# Mutations of a nanobody against a bacterial NIPSNAP domain-containing protein

The target is a bacterial NIPSNAP domain-containing protein: MKSVIEIRSYIIKDGKRDEFHRLVSLDSYPLMMKWGIDVVAFGPSVHDENSYVLMRAFTDDAERIASQEKFYGSDDWRNGPRKSIVELIENDTNIVLEVNENTILAIKDNHIGIDSVPIM

The starting nanobody, numbered sequentially along its chain, is: QVQLVESGGGLVQPRGSLRLSCAASGFIIFDYTMSWYRQAPGKEREMVSTIYIEFDITNYSDSVKGRFTISRDNAKNTVYLHMNSLKPEDTAVYYCNAKNGVFSPWGQGTQVTVSS

Folding the sequences together gives this model.
Amino acid sequence: MKSVIEIRSYIIKDGKRDEFHRLVSLDSYPLMMKWGIDVVAFGPSVHDENSYVLMRAFTDDAERIASQEKFYGSDDWRNGPRKSIVELIENDTNIVLEVNENTILAIKDNHIGIDSVPIM
Amino acid sequence: QVQLVESGGGLVQPRGSLRLSCAASGFIIFDYTMSWYRQAPGKEREMVSTIYIEFDITNYSDSVKGRFTISRDNAKNTVYLHMNSLKPEDTAVYYCNAKNGVFSPWGQGTQVTVSS
Repeated sequence: MKSVIEIRSYIIKDGKRDEFHRLVSLDSYPLMMKWGIDVVAFGPSVHDENSYVLMRAFTDDAERIASQEKFYGSDDWRNGPRKSIVELIENDTNIVLEVNENTILAIKDNHIGIDSVPIM
Repeated sequence: QVQLVESGGGLVQPRGSLRLSCAASGFIIFDYTMSWYRQAPGKEREMVSTIYIEFDITNYSDSVKGRFTISRDNAKNTVYLHMNSLKPEDTAVYYCNAKNGVFSPWGQGTQVTVSS
């Protein structure tokens, strides 16, 4: 049962957000799925041209740290998209919230936008 | 309460080695960029090394590349600076910094002195 959502907010370098979204969509997202990370949503923010969000769900914060440490420490990430993804990031921050599983499902079902990830 | 506590500084001879520690409390370092800075008397504080913990990416200033290594122990919520081949110009107060967004707490510093 998932009860934690991480919301990671990126500021992407000027003119690079479409490229960042392509790399997340084609490279990072499939790798996260391969490693069993529950990706809830990702895509550009509607309020400006440089902001981007990634949302992921976990059973608790300890599981979040363990699974992300395993993924980002892996050769799949380090020898794959890491360099290309990270060099486009200007700044980032995150928030980790306790939520009901229904909230996670609702975000997956109601993610709206041109570049939103298909849910289900 | 957010706190960063540096330790491991001291007096060391040239070409010697030293390991600094920065223990964090009140937050989990995994979500932060952790950095070491230093400030010599009469000088501006300068970046020495950074580690973006989640992505496992390290950077070093040119003056310390090849001599210093930043590392971490997530279980102990601690970052380290291994300093090798120390020179008198490495003499400074070394500070730990954490950053996530605009929030950027600092430690109190630990003195490293390399004798001539």

All structures and changes in binding reported here are computed predictions, not measurements.

Round 1. In simulations, the I28→T variant is predicted to bind about as favorably as the starting design, which remains the running best. The binder's I28, in CDR1, rests against the target's helical I65, and the smaller, more polar threonine keeps that contact. This position appears not to need a large hydrophobic side chain.

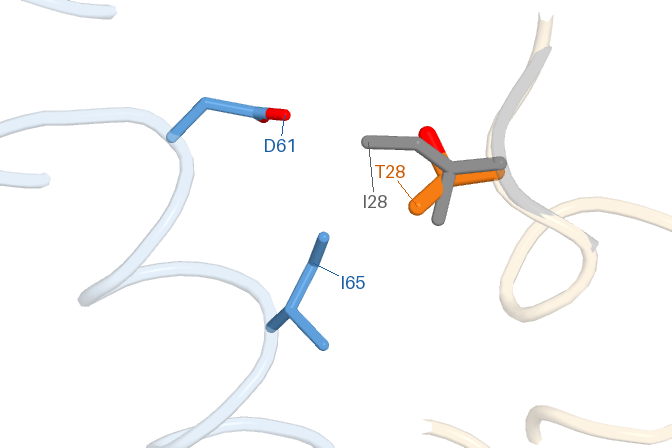
The binder's I28→T mutation is shown near target D61 and I65, with the old side chain gray, the new one orange and target residues blue. The close-ups each come from a single predicted structure, whose polar contacts are dashed; the text goes by what most predictions agree on, which may be fewer bonds.

Round 2. When I28→T and F55→Y are made together, recognition of the target is predicted to improve, and both are carried forward. T28 now only grazes target I65. In CDR2, Y55 keeps the phenylalanine's contacts with target Y72, W77 and V86, and its hydroxyl adds a hydrogen bond to target Y10. Since I28→T alone is predicted to be neutral, the tyrosine probably supplies the gain.

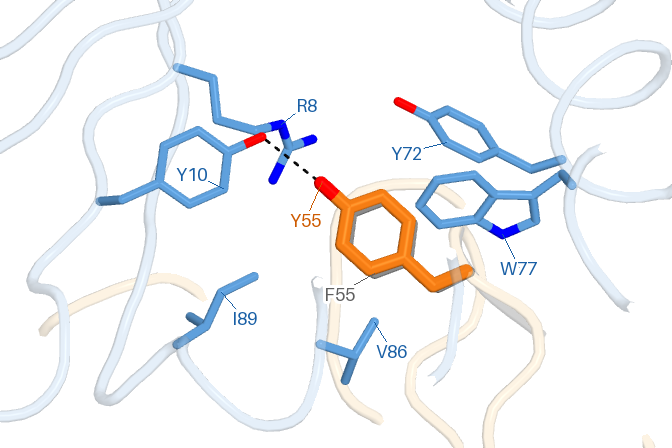
F55→Y is shown among target Y10, Y72, W77 and V86.

Round 3. Y52→L is predicted to leave the binder less able to bind, and is dropped. Y52, in CDR2, hydrogen-bonds to the target's strand residue D92, whereas leucine has no polar group and finds no lasting contact. A new hydrogen bond from the backbone of binder G101 to target T93 apparently does not compensate.

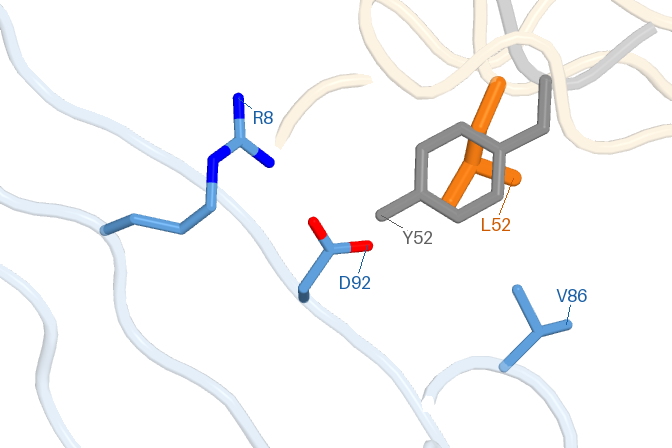
Y52→L is shown near target R8, V86 and D92.

Round 4. The computed effect of F30→L with G101→I on binding is strongly negative, and neither is kept. In the running best, F30 of CDR1 lies along target helix residues I65, Q68 and E69, while G101 of CDR3 forms a backbone-to-backbone hydrogen bond with target D92. The variant cannot be placed reliably on the target. Leucine may cover the helix less well, or isoleucine may crowd the close approach of the backbones.

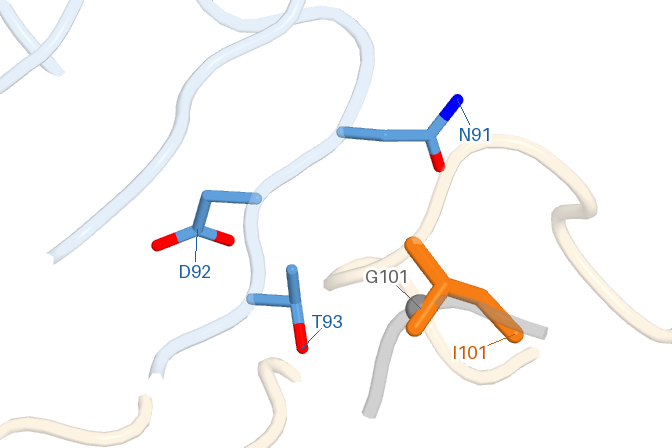
G101→I is shown beside target N91, D92 and T93.

Round 5. In the modelled complex, the Y52→K variant is expected to bind about as favorably as the running best and is not adopted. Lysine replaces the hydrogen bond to target D92 with a salt bridge, but brings its positive charge close to target R8. Binder Y55 also loses contact with target W77 and V86, and binder N100 loses its hydrogen bond to the backbone of target N94. The gains and losses seem to cancel.

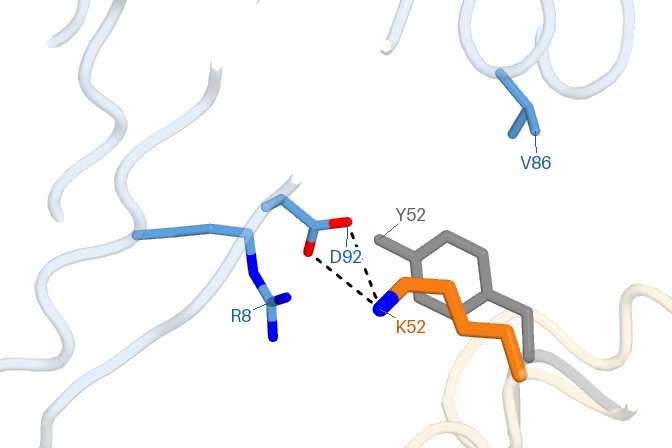
Y52→K is shown near target R8, V86 and D92.

Round 6. With F30→W and G101→L, predicted recognition deteriorates sharply, and the pair is discarded. No dependable binding arrangement emerges to compare with F30's helix contacts or G101's backbone bond. Both a smaller and a larger residue at position 30 have now accompanied large losses, but each alongside a bulky replacement for glycine, so the CDR3 change could account for both results.

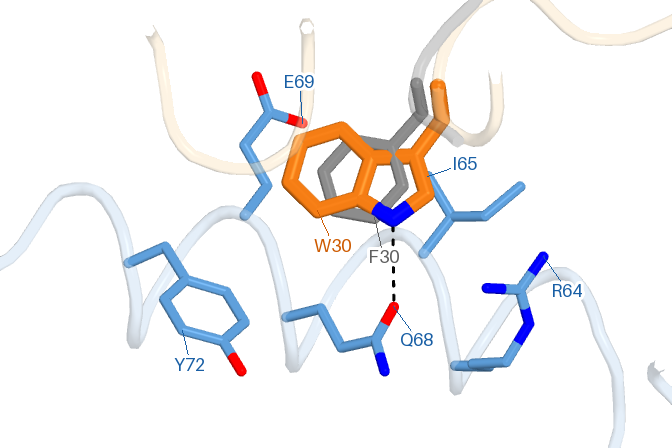
F30→W is shown against target R64, I65, Q68, E69 and Y72.

Round 7. F30→I with D31→S is expected to leave the binder far less able to bind, and neither is retained. D31, in CDR1, forms salt bridges with target R8 and R64 and a hydrogen bond with target N94, despite lying near the like-charged target E6. Serine cannot form those salt bridges, and isoleucine lacks F30's flat ring. The variant's placement is uncertain, and the two effects cannot be separated.

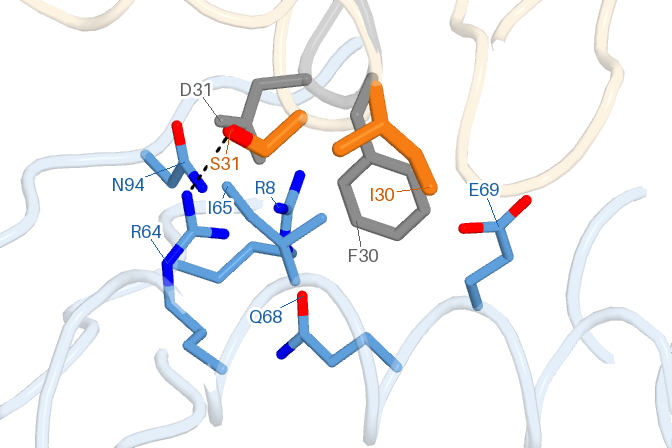
D31→S and F30→I are shown near target R8, R64, I65, Q68, E69 and N94.

Round 8. The predicted effect of E54→I on binding is positive, and the variant becomes the running best. E54, in CDR2, forms salt bridges with target R8 and R56 and touches target Y72, but also sits near the negative target E6. Isoleucine keeps only the Y72 contact. Relief of repulsion, together with avoiding the cost of stripping water from a carboxylate, may outweigh the lost salt bridges.

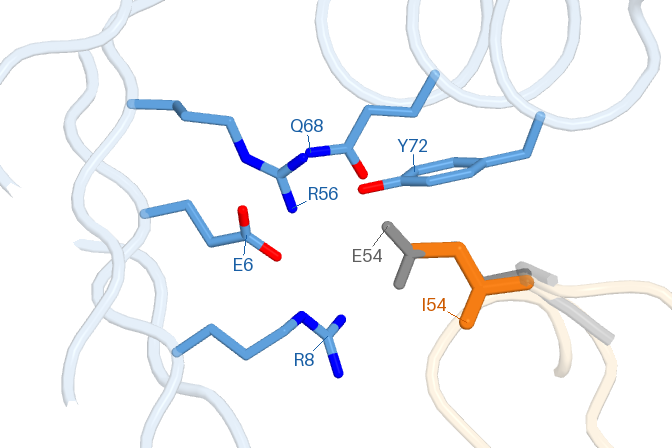
E54→I is shown among target E6, R8, R56, Q68 and Y72.

Round 9. In simulations, the variant with Y52→R and I54→E is predicted to bind less favorably than the running best and is set aside. R52 trades tyrosine's hydrogen bond to target D92 and contact with target V86 for a D92 salt bridge near the like-charged target R8. E54 regains its salt bridges and its proximity to target E6. Elsewhere, binder D31 loses target R8, and binder Y55 loses target W77. Undoing round 8 could explain the decline without any harm from arginine.

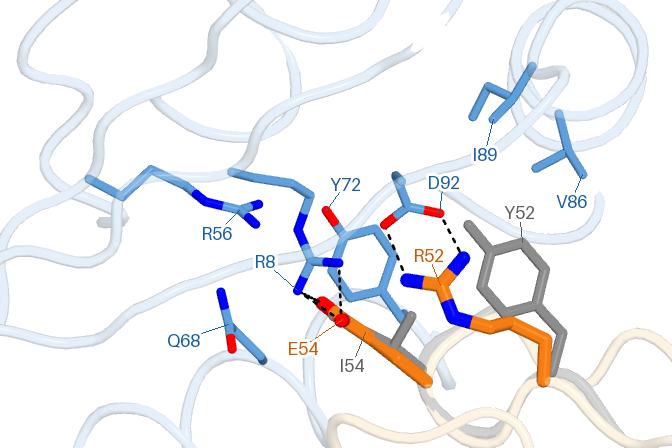
I54→E and Y52→R are shown near target R8, R56, Y72, V86 and D92.

Round 10. With D31→T alone, recognition is predicted to deteriorate severely, so aspartate stays. The variant has no trustworthy modelled position on the target. Threonine can hydrogen-bond but carries no charge to pair with target R8 and R64, which suggests that the carboxylate anchors CDR1. Its removal could also suffice to explain round 7.

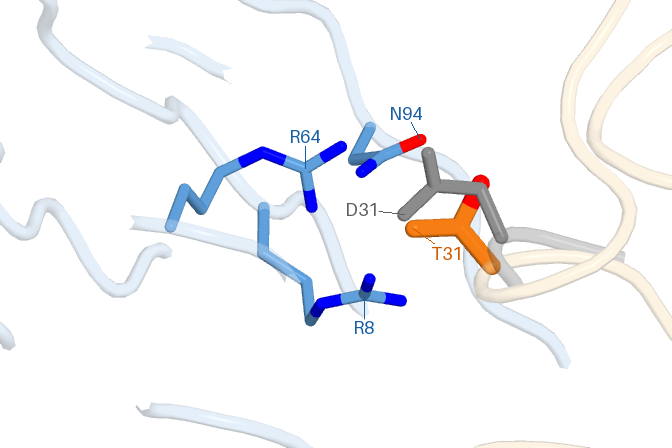
D31→T is shown near target R8, R64 and N94, with the variant laid onto the earlier design's pose.

Round 11. Y52→K with I57→D is predicted to leave the binder better able to bind, and both enter the running best. K52 again forms a salt bridge with target D92 near target R8, giving up tyrosine's contact with target V86. In CDR2, I57 leans against target R82, whereas D57 touches V86. Aspartate might suit the positive surroundings of R82, but no salt bridge appears. Y52→K was predicted to be neutral while E54 was present, so the gain may come from D57 or from the new combination.

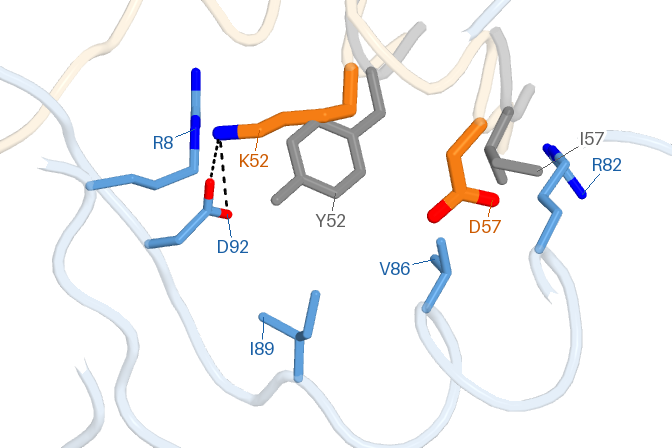
Y52→K and I57→D are shown near target R8, R82, V86 and D92.

Round 12. The modelled effect of I54→E with Y55→M on binding is strongly negative, and the running best stands. E54 restores its salt bridges and adds a hydrogen bond to target Q68, but again approaches target E6. M55 retains contact with target Y72, W77, V86 and I89 and touches target Y10, without tyrosine's hydrogen bond to it. Its backbone hydrogen bond shifts from target R82 to W77. Losing the ring and hydroxyl may compound the cost of restoring glutamate.

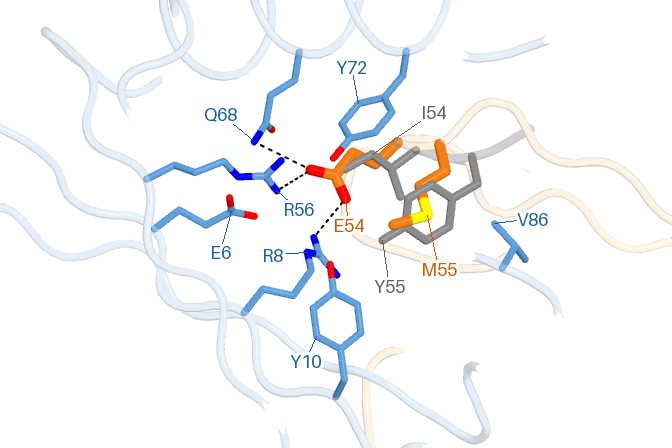
Y55→M and I54→E are shown among target E6, R8, Y10, R56, Q68, Y72 and V86.

Round 13. The variant with F30→R and I54→E is computed to bind far less favorably than the running best and is discarded. Its placement is too uncertain to assign contacts. A charged, flexible arginine may be a poor substitute for the ring against target I65, Q68 and E69, though the return of glutamate beside target E6 probably contributes too.

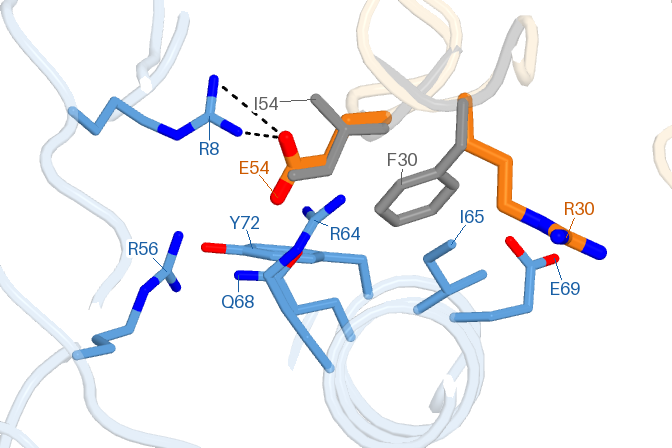
F30→R and I54→E are shown near target R8, R56, I65, Q68, E69 and Y72.

Round 14. If K52→W and I54→F are made, recognition is expected to deteriorate greatly, so neither is adopted. W52 lies against target V86, I89 and D92 but forfeits the salt bridge, while F54 extends beyond target Y72 to R8 and Q68. Binder Y55 loses its backbone hydrogen bond to target R82, and binder D57 loses target V86. The larger rings may displace the rest of CDR2.

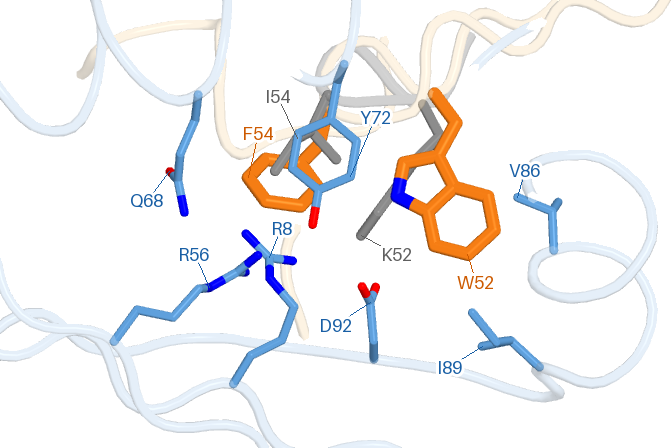
I54→F and K52→W are shown among target R8, Q68, Y72, V86, I89 and D92.

Round 15. F30→R with D31→I is predicted to leave the binder much less able to bind, and both are dropped. No reliable complex is obtained. Isoleucine cannot reproduce D31's salt bridge to target R64 or its hydrogen bond to target N94, and arginine removes the ring from the target helix. The result agrees with round 10 but does not isolate position 30.

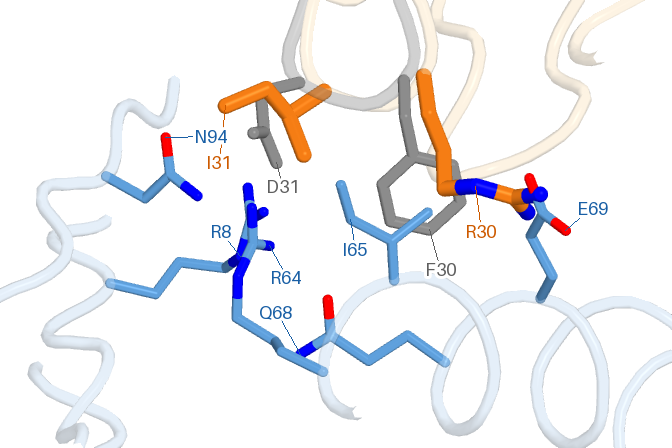
D31→I and F30→R are shown near target R64, I65, Q68, E69 and N94, with the variant laid onto the earlier design's pose.

Round 16. The predicted effect of Y55→D on binding is negative, and tyrosine is retained. Aspartate gains a salt bridge with target R82 but loses the hydrogen bonds to target Y10 and R82 and the contacts with target Y72, W77, V86 and I89. A short, charged side chain seems unable to fill this largely hydrophobic pocket.

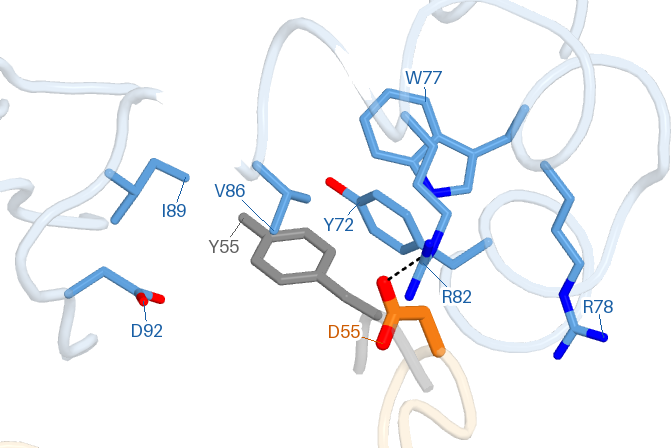
Y55→D is shown near target Y72, W77, R82, V86 and I89.

Round 17. In simulations, the variant with K52→E and Y55→F is predicted to bind much less favorably than the running best and is not kept. E52 replaces the salt bridge to target D92 with a like-charge approach. F55 stays against target Y72, W77 and V86 but loses target I89 and the hydrogen bond to target Y10. Both mutations plausibly contribute.

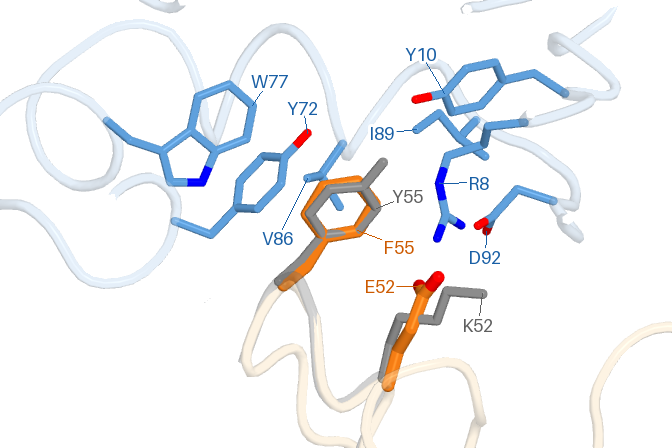
Y55→F and K52→E are shown among target Y10, Y72, W77, V86, I89 and D92.

The best design overall is that of round 11, carrying I28→T, Y52→K, E54→I, F55→Y and I57→D. It is predicted to bind far better than the starting design, with moderate confidence in the modelled interface.

Its sequence is: QVQLVESGGGLVQPRGSLRLSCAASGFTIFDYTMSWYRQAPGKEREMVSTIKIIYDDTNYSDSVKGRFTISRDNAKNTVYLHMNSLKPEDTAVYYCNAKNGVFSPWGQGTQVTVSS

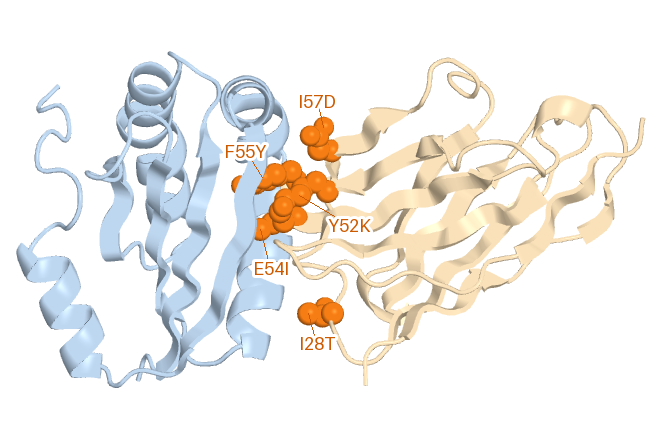
The final complex is shown with the target pale blue, the binder pale orange and side chains that differ from the start as orange spheres.

The predictions favor an aspartate at binder position 31, facing target R64 and N94, and a tyrosine at 55 that fills the pocket of target Y72, W77, V86 and I89 while hydrogen-bonding to target Y10. Position 54 fares best with a medium-sized hydrophobic residue against target Y72. Position 52 suits a hydrogen-bond donor or positive charge for target D92, with the best result from lysine alongside binder D57. Position 28 tolerates threonine. F30 and G101 are best retained, although neither is tested alone, and the hydrogen bonds from binder D56, N74 and N100 remain untested.

The predictions argue against removing the charge at 31, placing glutamate at 54 or aspartate at 55, and putting leucine at 52. With less certainty, they also disfavor an acid at 52 and large rings introduced together at 52 and 54. On this target, an added salt bridge does not by itself ensure better predicted binding, particularly near a like charge or at the expense of hydrophobic contact.